Minibinder design against a carboxymuconolactone decarboxylase-like protein

The target is a carboxymuconolactone decarboxylase-like domain-containing protein from Dyadobacter.

Target sequence: MSHRKPTSELTPQAFAAVREIEKYVASTGLDKMHYKLIKIRASQINGCGFCLDMHARQARELGMSEQHIYMLSAWREANIYTEEEKSILALTEQVTLIHRGGVTDAVYNHAVELLGEEYTKAVVMGVVAISAWNRIMITDQVAVNAPAAHAVERHV

Starting binder: QPLTFTEQEKKAIEEYLKIASSSDDDDDEKKKENELDEAMEYLEMLFWNNGNPEALEEVKKILKSLQ

Modelled complex:
Amino acid sequence: MSHRKPTSELTPQAFAAVREIEKYVASTGLDKMHYKLIKIRASQINGCGFCLDMHARQARELGMSEQHIYMLSAWREANIYTEEEKSILALTEQVTLIHRGGVTDAVYNHAVELLGEEYTKAVVMGVVAISAWNRIMITDQVAVNAPAAHAVERHV
Amino acid sequence: QPLTFTEQEKKAIEEYLKIASSSDDDDDEKKKENELDEAMEYLEMLFWNNGNPEALEEVKKILKSLQ
Repeated sequence: MSHRKPTSELTPQAFAAVREIEKYVASTGLDKMHYKLIKIRASQINGCGFCLDMHARQARELGMSEQHIYMLSAWREANIYTEEEKSILALTEQVTLIHRGGVTDAVYNHAVELLGEEYTKAVVMGVVAISAWNRIMITDQVAVNAPAAHAVERHV
Repeated sequence: QPLTFTEQEKKAIEEYLKIASSSDDDDDEKKKENELDEAMEYLEMLFWNNGNPEALEEVKKILKSLQ
């Protein structure tokens, strides 16, 4: 249990404000499998264990293969992602790491070519949303949802 | 100890139920699924951030049984 007071308890309006971004993203028609790739990759980059664990589990429940999940940190070298998925991942990395020079014309224009400009903006807003959650959950030191480590957890 | 919910937790549960009970036409079925997924993700983040994950598990069981 964290010793820091949770944001949701101390400033519930802040939690609600971030949710409005999520509601917007839900309204865009952003594909749920695409959004899981965004959430997992951004969470890896930002080092948010809670968000990474939750979204990887949810991606598996949606039918994403274990390989699709665990290869995300090396997606550039992997031949299992479609060109659309690669364009989303490239954009996700640059938006997440915005301080490293922003989003280049090469990455943005390629995403627009494959996805259209409205969908490209939806991807950007998805990155904004997950990045806000990453920061909150890291700052609040939210624990990873761990299975019972002392039981036969590998049987399932 | 009895399960207690913050006002924000209650509101989040009520919002999930409102979406789940809404009628939709055929063109909006995927939109409703996305809204339910968003609402469930929000519940998970909210309850875990509040330090109330045991209550979340009971809530999830109930909400999933209604789907």

All structures and binding outcomes here are computed predictions, with no affinity measurements behind them.

The first mutant carries Y42L and N50T. In the starting binder, the initial reference, Y42 on helix 2 rests against target F15, R19 and W133, and N50 hydrogen-bonds to target S8. The prediction against the reference is weaker binding. L42 keeps only R19, and T50 lies against target E9. Losing the ring beside F15 may be the cost, though neither swap is isolated.

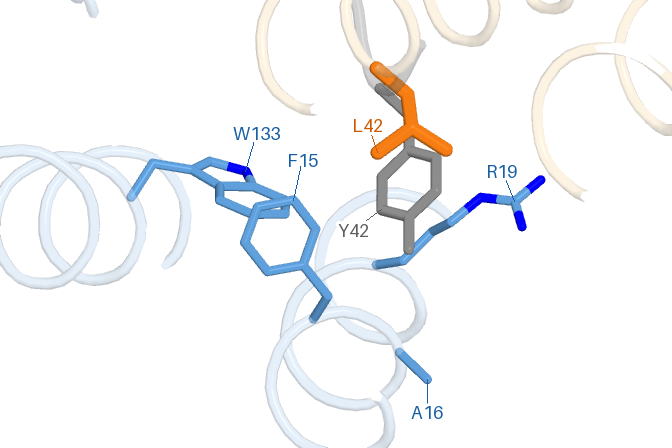
Y42L near target F15, R19 and W133, with the old side chain gray, the new one orange and target residues blue. Only one of the repeated predictions is pictured each time, with dashes for its possible hydrogen bonds; the discussion ignores those that don't recur across predictions.

Next come Q8F and N49R. Q8, on helix 1, touches target P12, while N49 hydrogen-bonds to target T7, S8 and D140 and contacts F15 and M137. Predicted binding is impaired. F8 adds target F15, and R49 keeps S8 and F15 but trades the other partners for P6 and F50. Arginine may be too long for this spot.

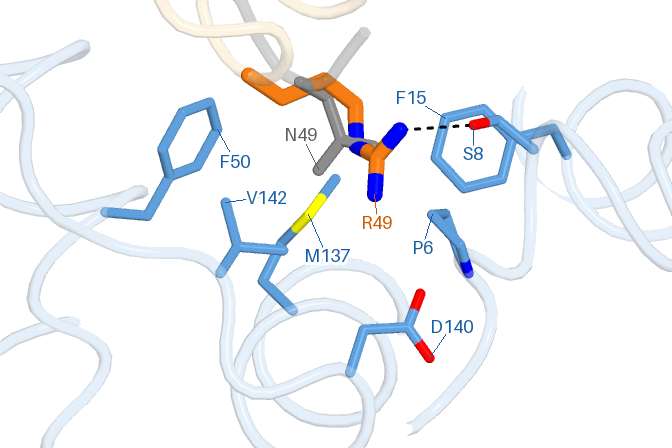
N49R near target S8, F15 and D140, with the old binder overlaid on the new pose.

Y42F, M45Q, L46E and N49E change neighbouring turns of helix 2. Y42 and L46 meet target F15, M45 sits against target M54, W133 and M137, and N49 bonds around target S8. The modelled complex seems just as tightly bound. F42 retains F15 and R19, Q45 keeps methionine's partners, and E46 makes only glancing contact. E49 still bonds to S8, despite nearing the negative D140. This patch appears to tolerate some polarity.

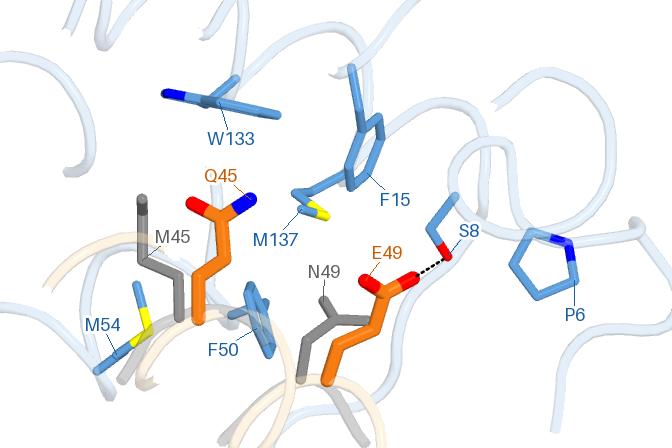
N49E and M45Q near target S8, M54 and M137, with the old binder overlaid on the new pose.

E15R and E41K reverse two binder charges. E15 forms salt bridges with target R19 and K23; E41 pairs with target K36 and K39 and touches H55 and Q58. The result is much weaker predicted binding. The mutant cannot be placed reliably, so its contacts are unknown. Both swaps would point a positive charge at positive residues, making repulsion the likely cause.

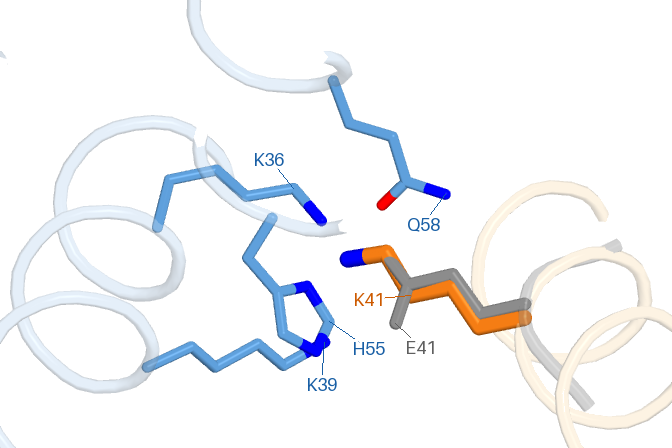
E41K near target K36 and K39, with the mutant overlaid on the earlier pose.

Another mutant combines Q8M, M45P, W48M and N49S. Q8 touches target P12, M45 the patch around target M54, W48 target F50, V142 and N145, and N49 the region around target S8. The model says the interface stays about as strong. M8 adds F15, P45 adds F50, M48 keeps F50 and N145, and S49 loses the hydrogen bonds. Those bonds may be dispensable, or the new nonpolar contacts may compensate.

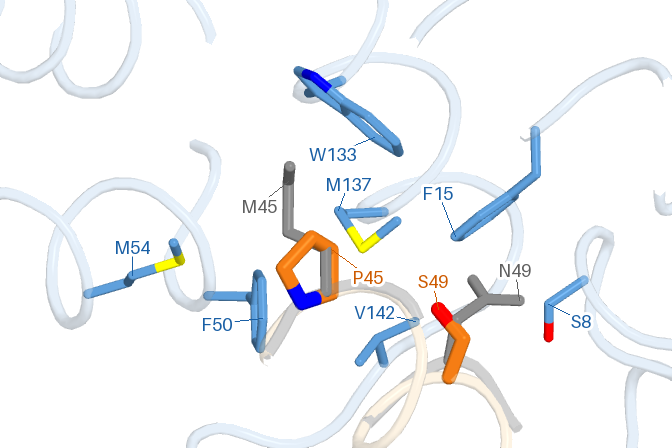
N49S and M45P near target S8, F50, M54 and M137.

E33Q and E41A each remove a binder charge. E33 only brushes target K32, whereas E41 pairs with target K36 and K39. Per the model, binding moves sharply downward. Q33 remains peripheral, but A41 loses the salt bridges and hardly reaches the target. Binder E38 also shifts from target R19 to K39. The missing carboxylate at 41 is the likelier cause.

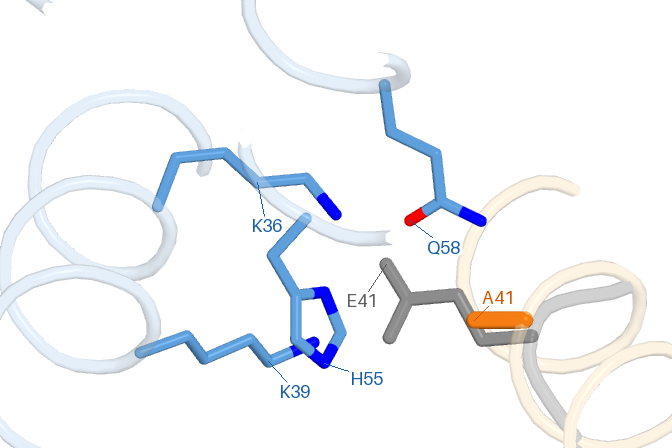
E41A near target K36, K39, H55 and Q58.

Q8M and Y42H replace residues that touch target P12 and the target's F15, R19 and W133, respectively. Against the reference, predicted binding is weaker. Both new residues keep those partners, so their contacts explain little. Since Q8M has appeared in a neutral mutant, suspicion falls on H42. With leucine also in a weaker mutant and phenylalanine in a neutral one, this position may prefer a six-membered aromatic ring.

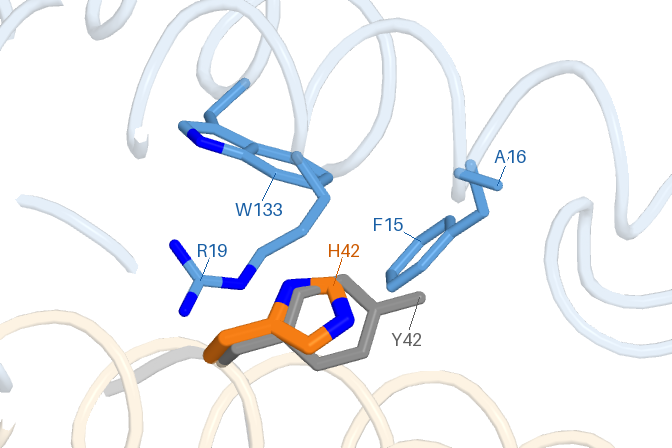
Y42H near target F15, R19 and W133.

W48M and N50R sit at the end of helix 2, where W48 meets target F50, V142 and N145, and N50 bonds to target S8. Predicted binding is improved, and this mutant becomes the reference. M48 retains F50 and N145, R50 reaches target P6 and E9, and binder M45 gains F50. Arginine plausibly suits the acidic E9, and methionine may leave its neighbours more room, but their shares cannot be separated.

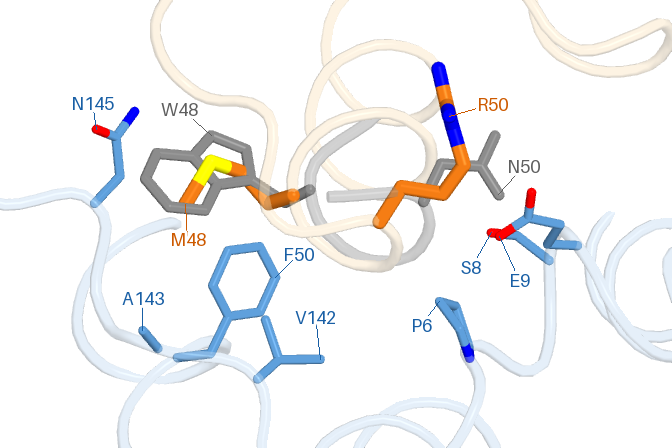
W48M and N50R near target P6, E9, F50 and N145.

E33K, E41Q, E44Q and L46I follow. E33 is near target K32, E41 pairs with target K36 and K39, E44 pairs with target R57, and L46 touches target F15. The modelled complex seems more loosely bound. K33 faces a like charge, Q41 offers K39 only a hydrogen bond, and Q44 loses R57, while I46 keeps F15. The binder probably needs its negative charge along this basic surface.

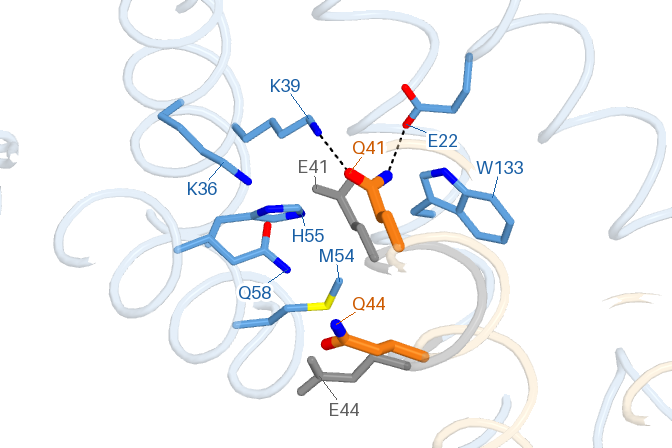
E41Q and E44Q near target K36, K39 and M54.

D26E, K31I, E35Y and D37I alter the binder's loop and early helix 2. Of the old residues, only D37 has a lasting contact, a salt bridge to target K32. These swaps produce tighter predicted binding, and all four pass into the new reference. Y35 lies against target A26 and S27, and I37 against K32 and L62; I31 grazes the target and E26 stays clear. Binder E33 takes over the K32 salt bridge, and binder N34 bonds to the A26 backbone. The gain may come from extending the interface while keeping K32 paired.

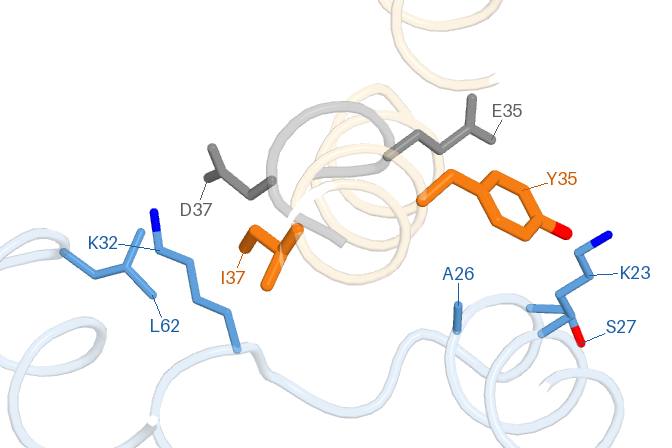
D37I and E35Y near target A26, S27, K32 and L62.

The next swaps are I37L, M45F, L46F and E57R. I37 contacts target K32 and L62, M45 the patch around target M54, and L46 target F15; E57, on helix 3, skims target N145. The model says they weaken the interface. L37 loses L62 and R57 makes no lasting contact, yet F45 adds target C51 and F46 adds S8. The contacts give no clear explanation, though the paired rings may crowd the site.

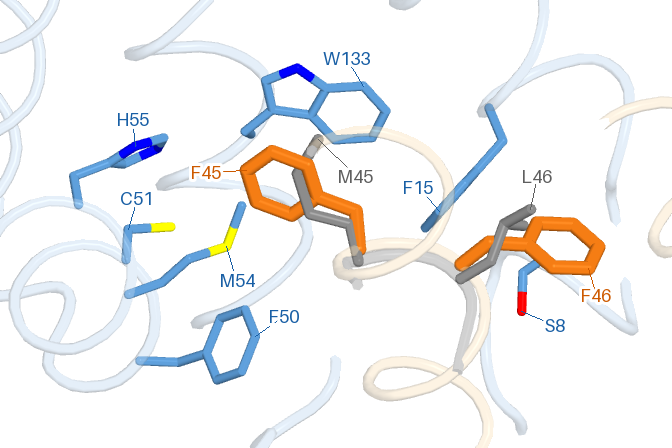
M45F and L46F near target S8, F15, C51 and M54.

L46Y and N49S replace the leucine against target F15 and the asparagine bonded to target T7, S8 and D140. Per the model, binding moves downward. Y46 keeps F15 and bonds to the S8 backbone, while S49 retains only a bond to S8. N49S was tolerated in an earlier combination, so the bulky tyrosine is the stronger suspect.

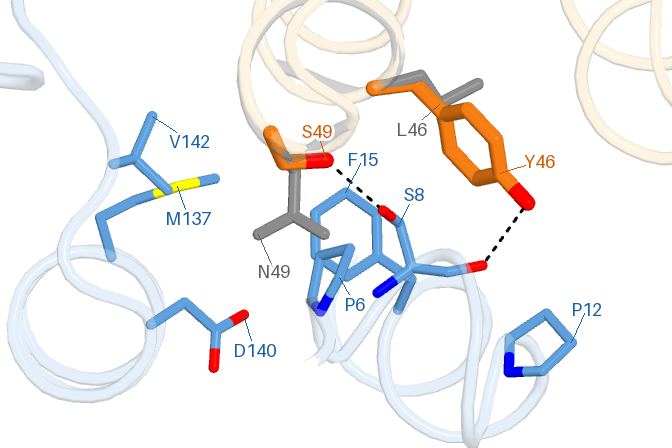
N49S and L46Y near target S8, F15 and D140.

I31N, E38D, L46Y and L56D come together. I31 and L56 lightly touch the target, E38 pairs with target R19 and lies along E22, and L46 meets target F15. Against the reference, predicted binding is far weaker. N31 bonds to the target S27 backbone, Y46 adds S8, and D38 loses R19 while sitting near the negative E22. That repulsion may contribute, and D56 could unsettle the binder's own fold, but no swap is isolated.

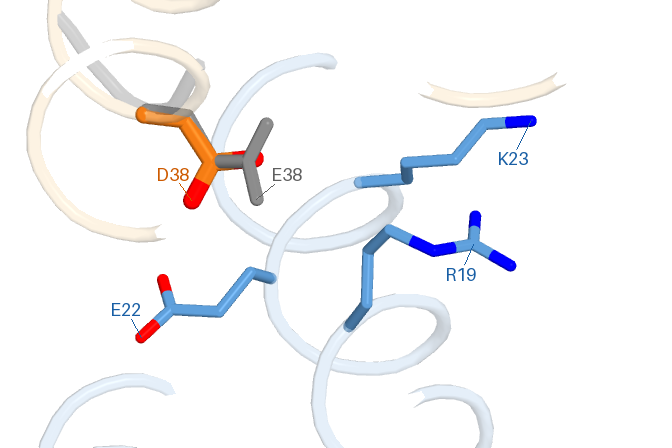
E38D near target R19, E22 and K23.

A20L and L46Y pair a helix 1 position that has no lasting target contact with the leucine beside target F15. Predicted binding is impaired. L20 stays off the target, and Y46 again bonds to the S8 backbone. Every mutant with L46Y fares worse, suggesting that the extra contact does not repay the bulk, although an indirect effect of A20L remains possible.

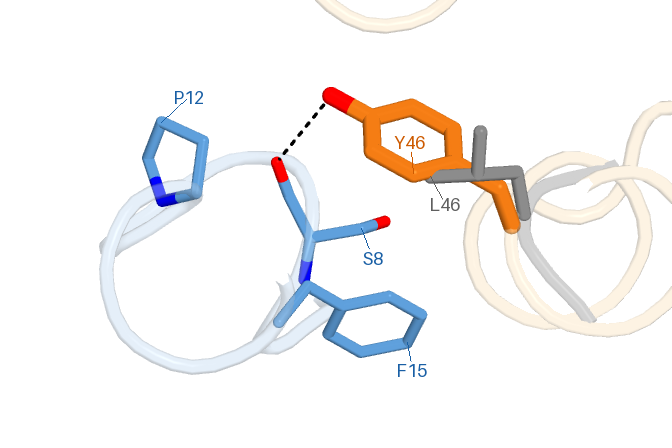
L46Y near target S8, P12 and F15.

I37V, E38S, M45Y and S65A are next. I37 touches target K32 and L62, E38 target R19 and E22, and M45 target F50, M54, W133 and M137; S65 is away from the interface. The modelled complex seems just as tightly bound. V37 largely loses contact, S38 hydrogen-bonds to R19, and Y45 keeps the patch while bonding to target H55. Gains may offset losses, and a ring evidently can fit at 45.

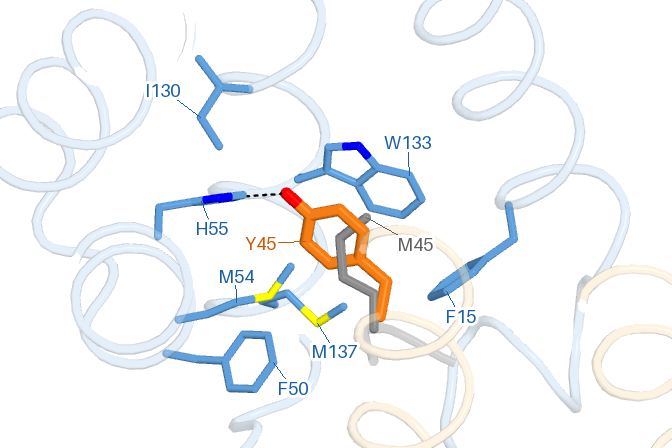
M45Y near target F50, M54, H55 and W133.

In the mutant with Y35N, R50K, L56F and E57D, the outgoing Y35 lies against target A26 and S27, R50 forms a salt bridge with target E9, and L56 and E57 skim target N145. The result is essentially unaltered predicted binding. N35 only grazes A26, K50 touches E9 without the bridge, and F56 and D57 stay clear. Neither Y35 nor R50 looks essential, even though each arrived in an improved mutant.

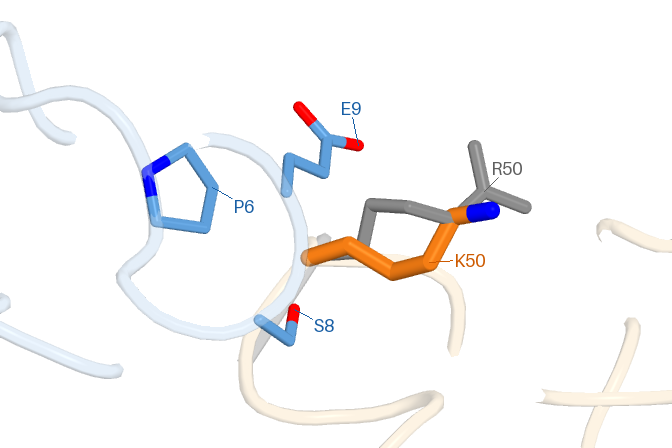
R50K near target P6, S8 and E9.

E41S and E44L remove the glutamates that pair with target K36 and K39 and with target R57, respectively; both also touch target M54. The model says they greatly weaken the interface. No dependable pose emerges, so new contacts cannot be read. Leaving those basic residues unpaired is the likely reason, consistent with every other replacement of E41.

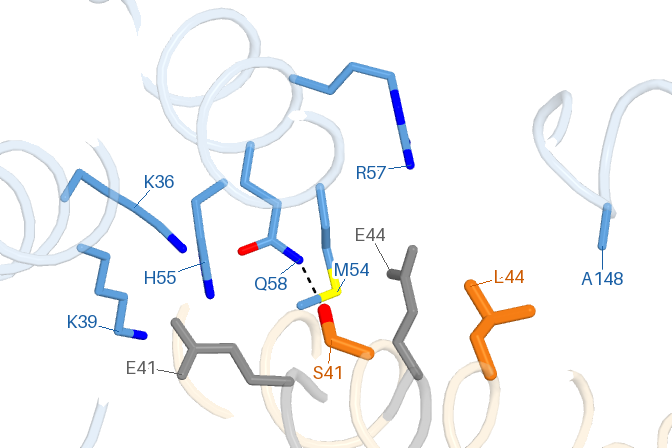
E41S and E44L near target K36, K39 and R57, with the mutant overlaid on the earlier pose.

Q8M and D24A change the glutamine against target P12 and a loop residue with no lasting target contact. Per the model, binding moves neither up nor down. M8 touches P12 as before, and A24 stays clear. Either long side chain seems adequate at 8, which supports blaming histidine in the earlier Q8M and Y42H mutant.

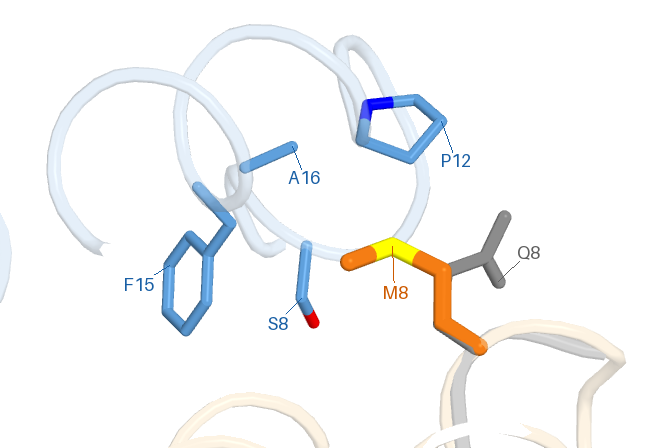
Q8M near target P12 and F15.

E38D, E44M, N49V and P53Q replace residues that pair with target R19, pair with target R57, bond around target S8 and brush target N145, respectively. Against the reference, predicted binding is weaker. D38 keeps its salt bridge but nears the negative E22, M44 loses R57, and V49 trades hydrogen bonds for contact with F50 and M137. Q53 settles against N145. The lost polar interactions may together outweigh the new packing.

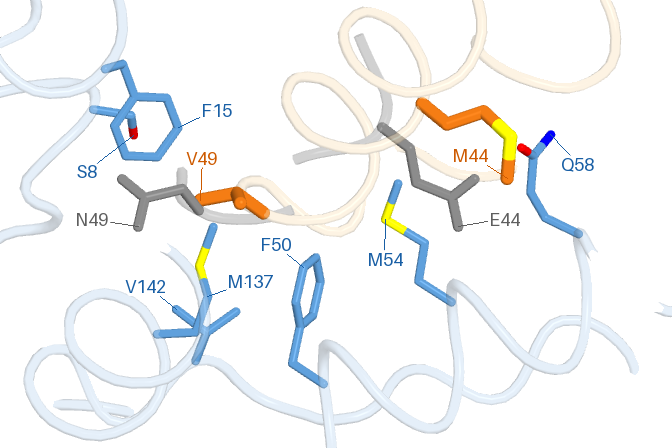
N49V and E44M near target F50, Q58 and M137.

The best design overall carries W48M and N50R plus D26E, K31I, E35Y and D37I. It is predicted to bind better than the start, with a confidently modelled interface.

Final binder: QPLTFTEQEKKAIEEYLKIASSSDDEDDEKIKENYLIEAMEYLEMLFMNRGNPEALEEVKKILKSLQ

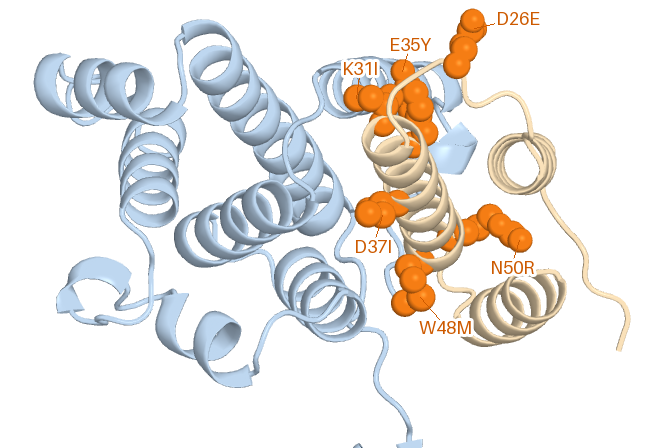
The final complex, with the target pale blue, the binder pale orange and side chains changed from the start as orange spheres.

The predictions favor a binder whose helix 2 matches the target's basic residues with acids and covers its nonpolar patch. The clearest requirement is binder E41, facing target K36 and K39: every mutant replacing it fares worse, usually much worse, though always alongside other swaps. Binder E44 against target R57, and E15 against target R19 and K23, also look worth keeping.

On the binder, the predictions favor tyrosine or phenylalanine at 42 and leucine at 46, both beside target F15. Position 45 accepts varied side chains against target M54, W133 and M137. Asparagine at 49 offers rich hydrogen bonding, though serine and glutamate are tolerated in some combinations. The favored additions are M48 with a basic residue at 50, and the group including I37 and Y35, with no single swap proven responsible. The changes to avoid are neutral or positive residues at 41 and 44, large rings at 46 and, less certainly, aspartate at 38 beside target E22.